# A nanobody interface on the delta subunit of 2-oxoisovalerate ferredoxin oxidoreductase

A phenylalanine, presenting its aromatic ring from a helix, was the most distinctive residue of the site examined here. The target was the delta subunit of 2-oxoisovalerate ferredoxin oxidoreductase from Euryarchaeota, or possibly one domain of it, and the binder was a nanobody.

Target sequence: MADVSYPIIHKEECKGCGRCVLGCSQNVIKIGSELNKAGYRYAYYSGEGCSGCRDCFLTCPEPLALEVYVYTKKEEDND

Starting nanobody: QVQLVESGGGSVQAGGSLRLSCAASGTISDIDLYGWFRQAPGKEREGVAALLPYYDETYYADSVKGRFTVSLDNAKNTVYLQMNSLKPEDTALYYCAAQLRSEYLSFRDYGMDYWGQGTQVTVSA

A model of the two together, with the target as the first chain:
């Protein structure tokens, strides 16, 4: 489980295909009603609840449209 | 850590083909994404192709889709970039890069953790 995680959506690169919405098990990515400069509806993040699974990036056909930030505080391992 | 060594660059006439190689060594099991980037004179470095080894997924910049193919030979730990139908606009210094499973998953250069030294590709008209 990530301590901090969120998708980064670059709206001008998104073409509104919706794969990231379907791919998000936490249901925190939506397709908005606004259009970017190229005329596409684009995805946005609700602002909370991302698990850091990265599935949205993996399914997105526009590699410059999505990034995922995931920070996990390292656990001490005394074994 | 990870070391990346590119090879296979050279000069070719427009319409020709080249295959670049990137031999990876070190703690390569931690690599989430291999990327190929290029920088032409006077331009910013741009992403060209990427491969996610554990998902067998590939990504390409629009300018190279249909002409370039990225692949991985796991036995040799070597990433290839097959470049076909080369154009003078493809002339650049080509870099191999790697991104660890860590804080970013991104096709952008600031997301990459390791870089090779680059190999020159020159395409003449």
């Amino acid at each position: 489980m990530a301590d901090v995680s969120y998708p980064i959506i670059h709206k001008e690169e998104c073409k509104g295909c919706g794969r990231c919405v379907l791919g998000c098990s936490q249901n925190v990515i939506k397709i908005g009603s606004e259009l970017n400069k190229a005329g596409y509806r684009y995805a946005y993040y609700s602002g909370e609840g991302c698990s850091g699974c990265r599935d949205c990036f993996l399914t997105c056909p526009e590699p410059l449209a999505l990034e995922v930030y995931v920070y996990t505080k390292k656990e001490e391992d005394n074994d | 850590q990870v070391q990346l060594v590119e090879s296979g660059g050279g000069s070719v006439q427009a319409g020709g083909s080249l295959r670049l190689s990137c031999a990876a060594s070190g703690t390569i099991s931690d690599i989430d994404l291999y990327g190929w980037f290029r920088q032409a004179p006077g331009k910013e470095r741009e992403g060209v192709a990427a491969l996610l080894p554990y998902y067998d997924e590939t990504y390409y910049a629009d300018s190279v889709k249909g002409r370039f193919t990225v692949s991985l030979d796991n036995a040799k730990n070597t990433v290839y970039l097959q470049m076909n139908s080369l154009k003078p606009e493809d002339t650049a210094l080509y870099y191999c890069a790697a991104q660890l499973r860590s804080e970013y998953l991104s096709f952008r250069d600031y997301g990459m953790d390791y870089w090779g030294q680059g190999t020159q590709v020159t395409v003449s008209a």

Every structure, and every gain or loss described, was estimated by computation and not measured. Residues are numbered sequentially along each chain, without an antibody numbering scheme. Each variant was made from the best design so far, the incumbent, and compared with it.

In the starting model, the binder's CDR3 ran along a target strand, its E103 and L105 forming backbone hydrogen bonds with target V70 and V68. Binder S106 and Y110 hydrogen-bonded to target E67, while binder F107 and R108 reached the target loop carrying P63 and L64. From CDR2, Y55 and Y59 rested against target L58 and F57, respectively.

## The CDR3 tyrosine at target E67

The substitution Y110Q weakened predicted binding. The binder's tyrosine had lain against target E67 and hydrogen-bonded to it. Glutamine can also donate a hydrogen bond but lacks the broad ring. The variant could not be placed reliably on the target, so its contacts were unknown.

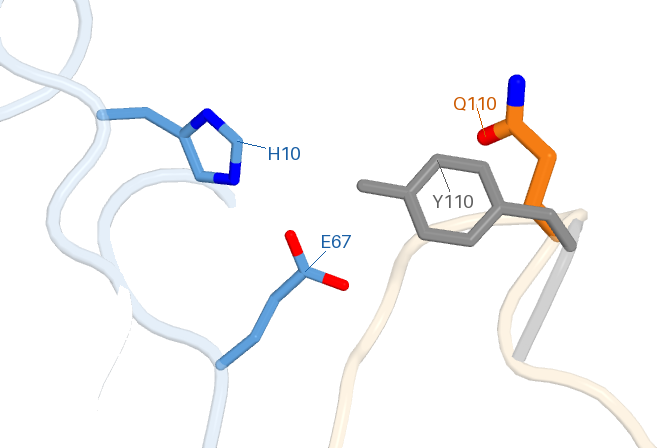
Y110Q near target H10 and E67, with the old side chain in gray, the new one in orange and target residues in blue. Dashes in these pictures mark polar contacts in a single prediction; the description keeps to bonds found in a majority of the models.

Combining L52P with Y110F gave a poorer predicted binder, again without a dependable pose. Binder L52 had only grazed target F57 and L58. Phenylalanine lacks the hydroxyl that tyrosine offered target E67, but proline might also have distorted CDR2. The starting design remained the incumbent.

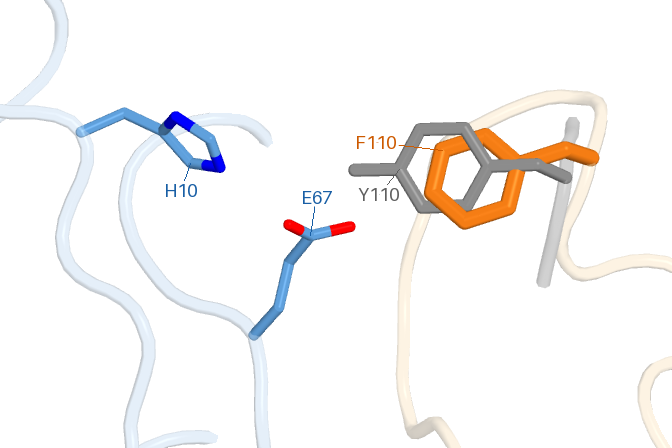
Y110F beside target H10 and E67.

## The helix face and the strand edge

With E57K and F107L, predicted affinity increased, and this variant became the incumbent. Binder E57 had scarcely reached target L58, whereas K57 hydrogen-bonded to its backbone, a bond that binder Y59 lost. L107 kept the phenylalanine's contact with target P63 and added target F57. Leucine may have fitted this nonpolar surface better, although the two contributions were not separated.

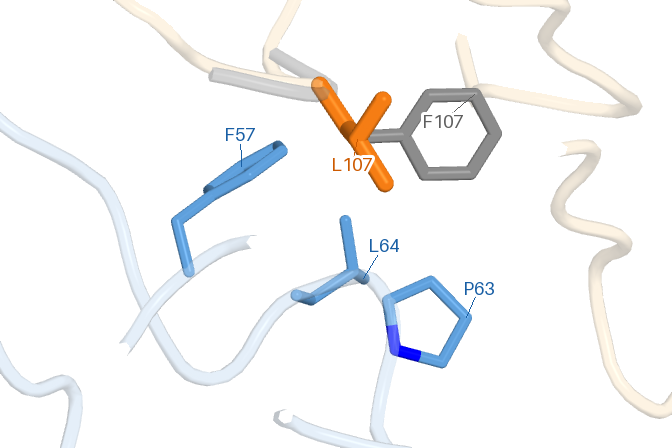
F107L among target F57, P63 and L64.

The variant carrying E103P and G111A was superior by the score, and both substitutions were kept. Binder P103 preserved the backbone bond to target V70 and the contact with target Y69, while giving up target Y71. Position 111 made no persistent contact before or after. Both substitutions restrict backbone freedom, so they may have steadied CDR3 in its bound shape.

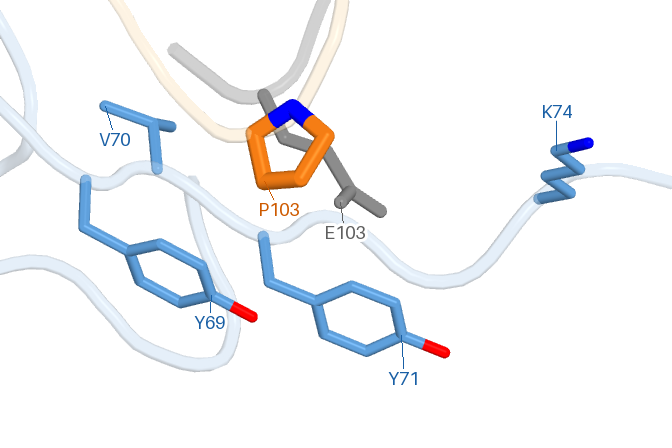
E103P alongside target Y69, V70, Y71 and K74.

## CDR3 at the target loops

When L107V and R108S were introduced together, predicted binding was far weaker. Binder L107 had covered target F57 and P63, and R108 had lain against target H10, L64 and E67 while bonding to the L64 backbone. No trustworthy pose emerged, and the shorter side chains plausibly could not span this surface.

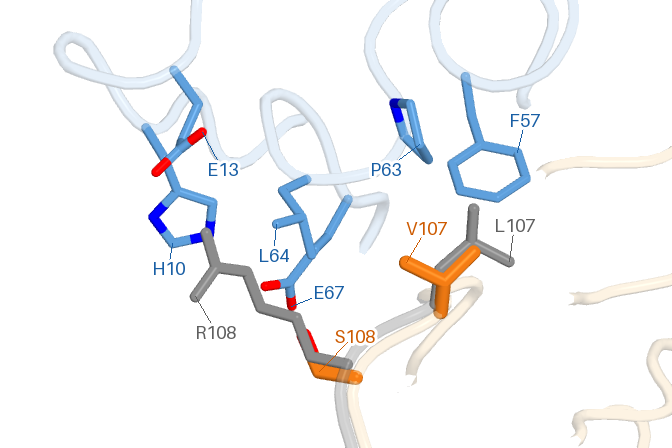
L107V and R108S with target H10, F57, P63, L64 and E67.

On its own, R108F decreased predicted affinity. The ring still touched target H10, L64 and E67, but the hydrogen bond to the L64 backbone disappeared. A new bond from binder Y59 to the backbone of target F57 did not compensate. Arginine thus appeared to supply a useful polar contact as well as bulk.

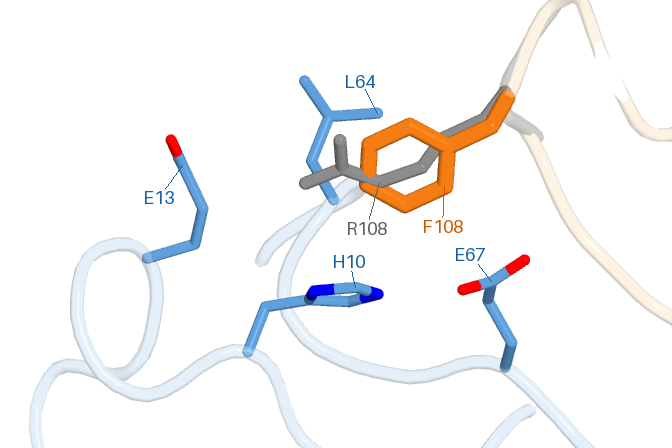
R108F near target H10, E13, L64 and E67.

## The periphery and its neighbouring contacts

D113N produced a better predicted binder and was carried forward. Neither aspartate nor asparagine at this binder position held a steady contact with the target, so the contacts did not explain the gain. Removing a negative charge may have helped against a target that is acidic overall.

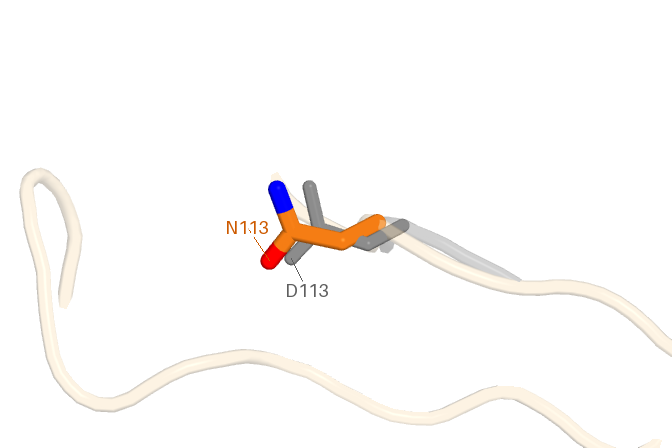
D113N, with no target residue near enough to be drawn.

The pair D32E and K57F was markedly inferior by the score. Binder E32 gained a salt bridge with target R54, and binder L52 settled against target F57. The new phenylalanine still touched target L58 but could not make the lysine's hydrogen bond to its backbone. Loss of that bond, or of the positive charge, may have outweighed the added contacts, though neither substitution was tested alone.

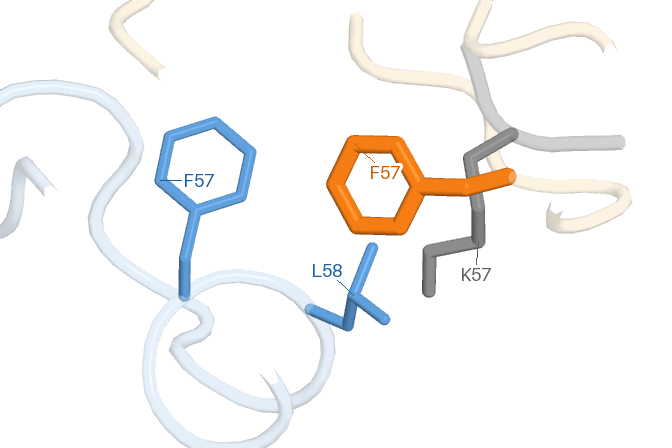
The binder's K57F beside target F57 and L58.

Predicted binding weakened with P53I and P103E. Binder position 53 stayed out of steady contact, while the restored E103 regained target Y71 and kept its contacts with target Y69 and V70. The extra contact was evidently not enough. Removing two prolines may have loosened the loops, and a negative charge had also returned.

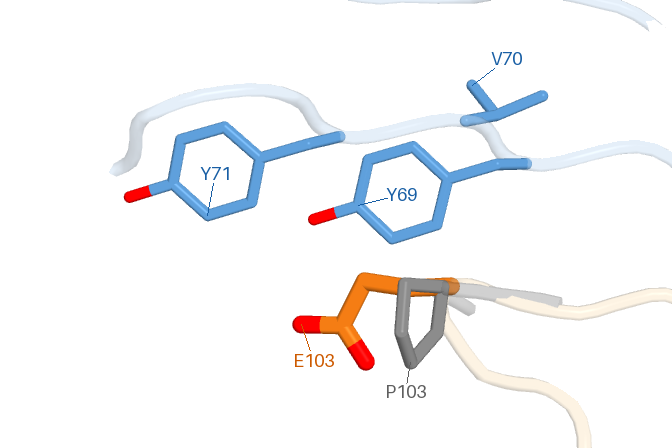
P103E along target Y69, V70 and Y71.

D32Q together with Y104V increased predicted affinity, giving a new incumbent. Binder Q32 only brushed target R54, and V104 retained target Y69 while losing the tyrosine's contact with target I8. The contacts offered no clear explanation. Valine's preference for extended backbones may have suited the strand pairing, or removal of another carboxylate may have helped.

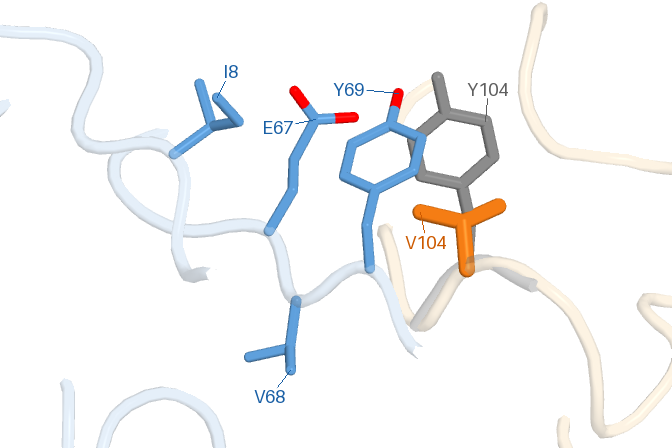
Y104V with target I8, E67, V68 and Y69.

## The surface from target F57 to E67

A variant bearing Y59R and R101K was a poorer predicted binder. R59 kept target F57, added target L58 and bonded to the backbone of target C60, while K101 lost a marginal contact with target R54. Binder L33 and L52 gained contacts with the target helix, and binder D62 formed a salt bridge with target R19. However, target L58 lost its contact with binder Y55 and its hydrogen bond with binder K57, suggesting that the displaced interactions mattered more than the new ones.

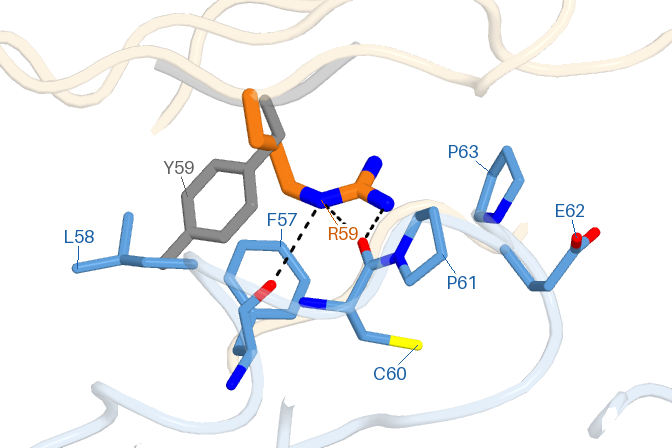
Y59R near target F57, L58, C60 and P63, with the old binder laid onto the new pose.

R108K with Y110S sharply decreased predicted affinity. The lysine hydrogen-bonded to target H10 and touched target E67, but abandoned the arginine's hold on target L64. The serine made no lasting contact where tyrosine had engaged target E67. Conserving a charge and a hydroxyl was insufficient, probably because reach and shape also mattered.

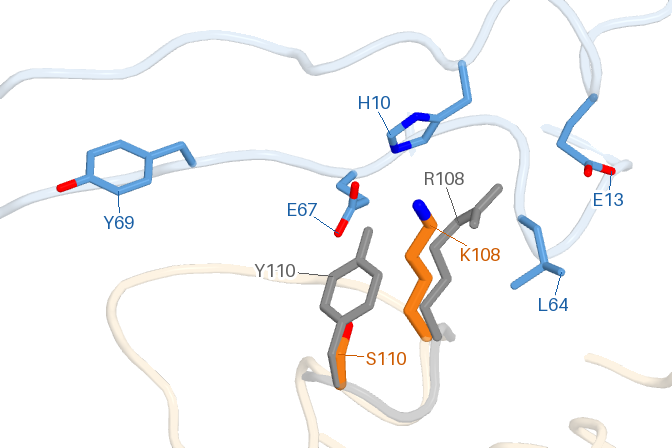
R108K and Y110S with target H10, L64, E67 and Y69.

The combination of L107F and R108A was far inferior by the score. Binder F107 kept target P63 but lost target F57, which binder L52 now contacted. Alanine at 108 only skimmed target L64 and E67, with neither the backbone bond nor the contact with target H10. Either loss could have contributed.

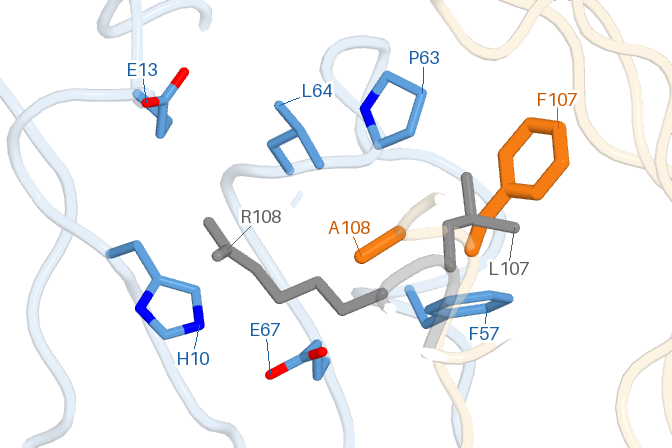
R108A and L107F with target H10, F57, P63, L64 and E67.

L107K alone made predicted binding much weaker. The lysine still lay against target F57 and P63, but the pose shifted: binder K57 lost its bond to target L58, and binder Y59 came away from target F57. A charged group was probably ill suited to this nonpolar patch, with effects that spread to CDR2.

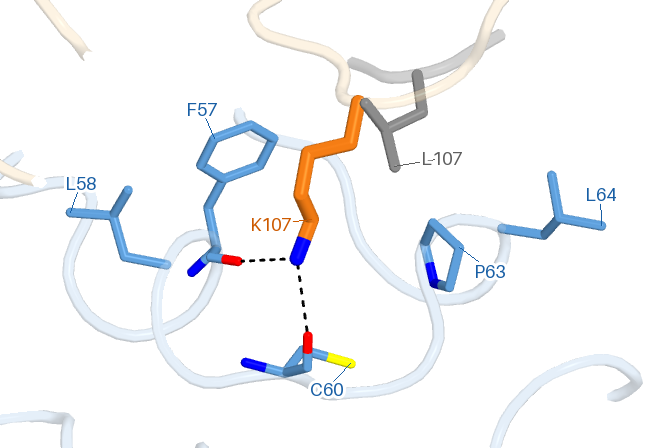
L107K among target F57, L58, C60, P63 and L64.

## CDR3 along the target strand

Predicted affinity decreased with P103V. In this comparison, proline and valine both touched target Y71 and made the backbone bond to target V70. The unchanged contacts left the result unexplained, although it was consistent with proline helping to hold the loop's shape.

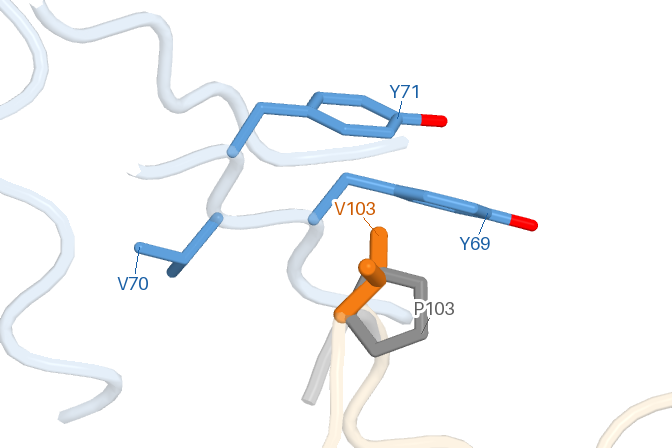
P103V beside target Y69, V70 and Y71.

V104W and Y110I yielded a much poorer predicted binder, which could not be positioned with confidence. Binder V104 had rested on target Y69, and Y110 on target E67. Isoleucine cannot supply the tyrosine's hydrogen bond, and tryptophan may have been awkward beside the strand, although tyrosine had earlier fitted at 104.

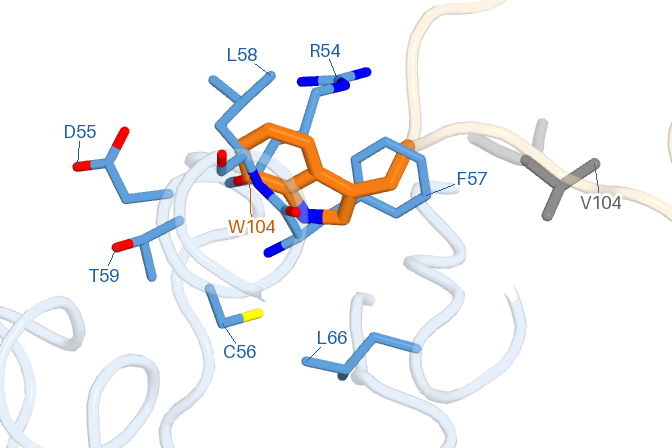
V104W with target R54, F57, L58 and L66, the variant laid onto the earlier design's pose.

With L105D and R108Y, predicted binding was far weaker, and no reliable pose was found. Binder L105 had pressed against target R54 and F57 while its backbone paired with target V68. Aspartate might seem a partner for target R54, but it probably suited the neighbouring aromatic ring poorly. The arginine that had engaged target H10 and L64 was removed as well.

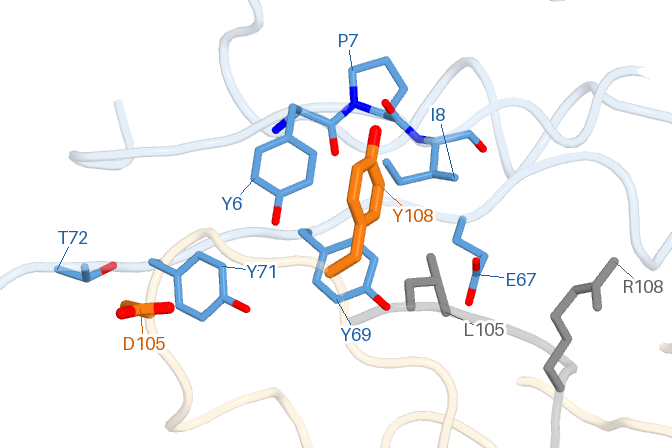
R108Y and L105D with target Y6, I8, E67, Y69 and Y71, the variant laid onto the earlier design's pose.

Pairing L105V with R108Y greatly decreased predicted affinity. Binder V105 kept the leucine's contacts and also lay against target V68, while Y108 retained target H10 and L64, including the backbone bond, and added target E67. These contacts did not account for the decline. Leucine's length or arginine's charge may have mattered.

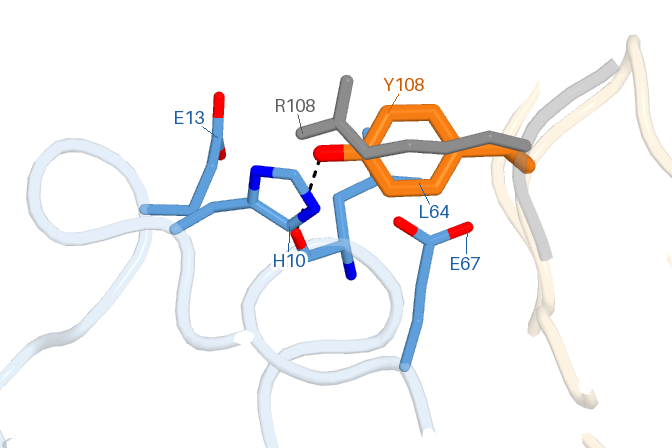
R108Y near target H10, E13, L64 and E67.

## The interface as a whole

The best design overall carried D32Q, E57K, E103P, Y104V, F107L, G111A and D113N. Its predicted binding was far stronger than that of the starting nanobody, and its interface was modelled with moderate confidence.

Final nanobody: QVQLVESGGGSVQAGGSLRLSCAASGTISDIQLYGWFRQAPGKEREGVAALLPYYDKTYYADSVKGRFTVSLDNAKNTVYLQMNSLKPEDTALYYCAAQLRSPVLSLRDYAMNYWGQGTQVTVSA

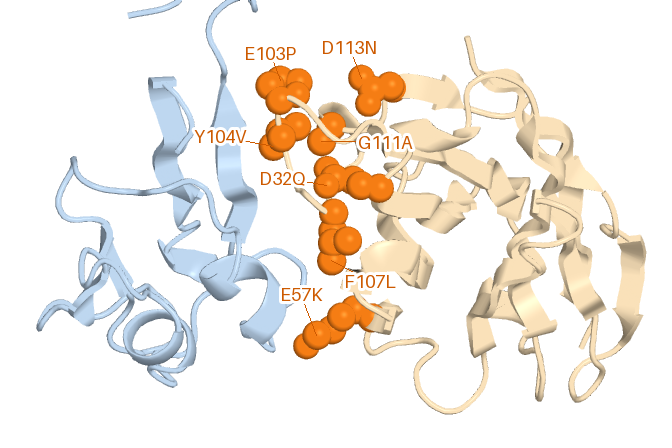
The final complex, with the target in pale blue, the binder in pale orange and side chains that differ from the start as orange spheres.

The predictions favored a CDR3 that paired its backbone with target V68 and V70, using proline at 103 and a compact valine at 104. They favored leucines at binder 105 and 107 against target F57, arginine at 108 to reach target H10 and the L64 backbone, and serine at 106 and tyrosine at 110 to hydrogen-bond with target E67. In CDR2, the preferred arrangement placed Y55 and Y59 on the target helix and K57 at the backbone of target L58. Among these positions, single substitutions tested only 103, 107, 108 and 110, and Y55 and S106 were never varied.

Every accepted variant removed an acidic side chain, suggesting a preference for less negative charge on the binder, including neutral amides at peripheral positions 32 and 113. The changes to avoid, by these predictions, were lysine at 107, replacement of P103, R108 or Y110 and, less certainly, shortening of L105. Added contacts, even salt bridges, did not pay in variants that gave up the existing hold on target L58.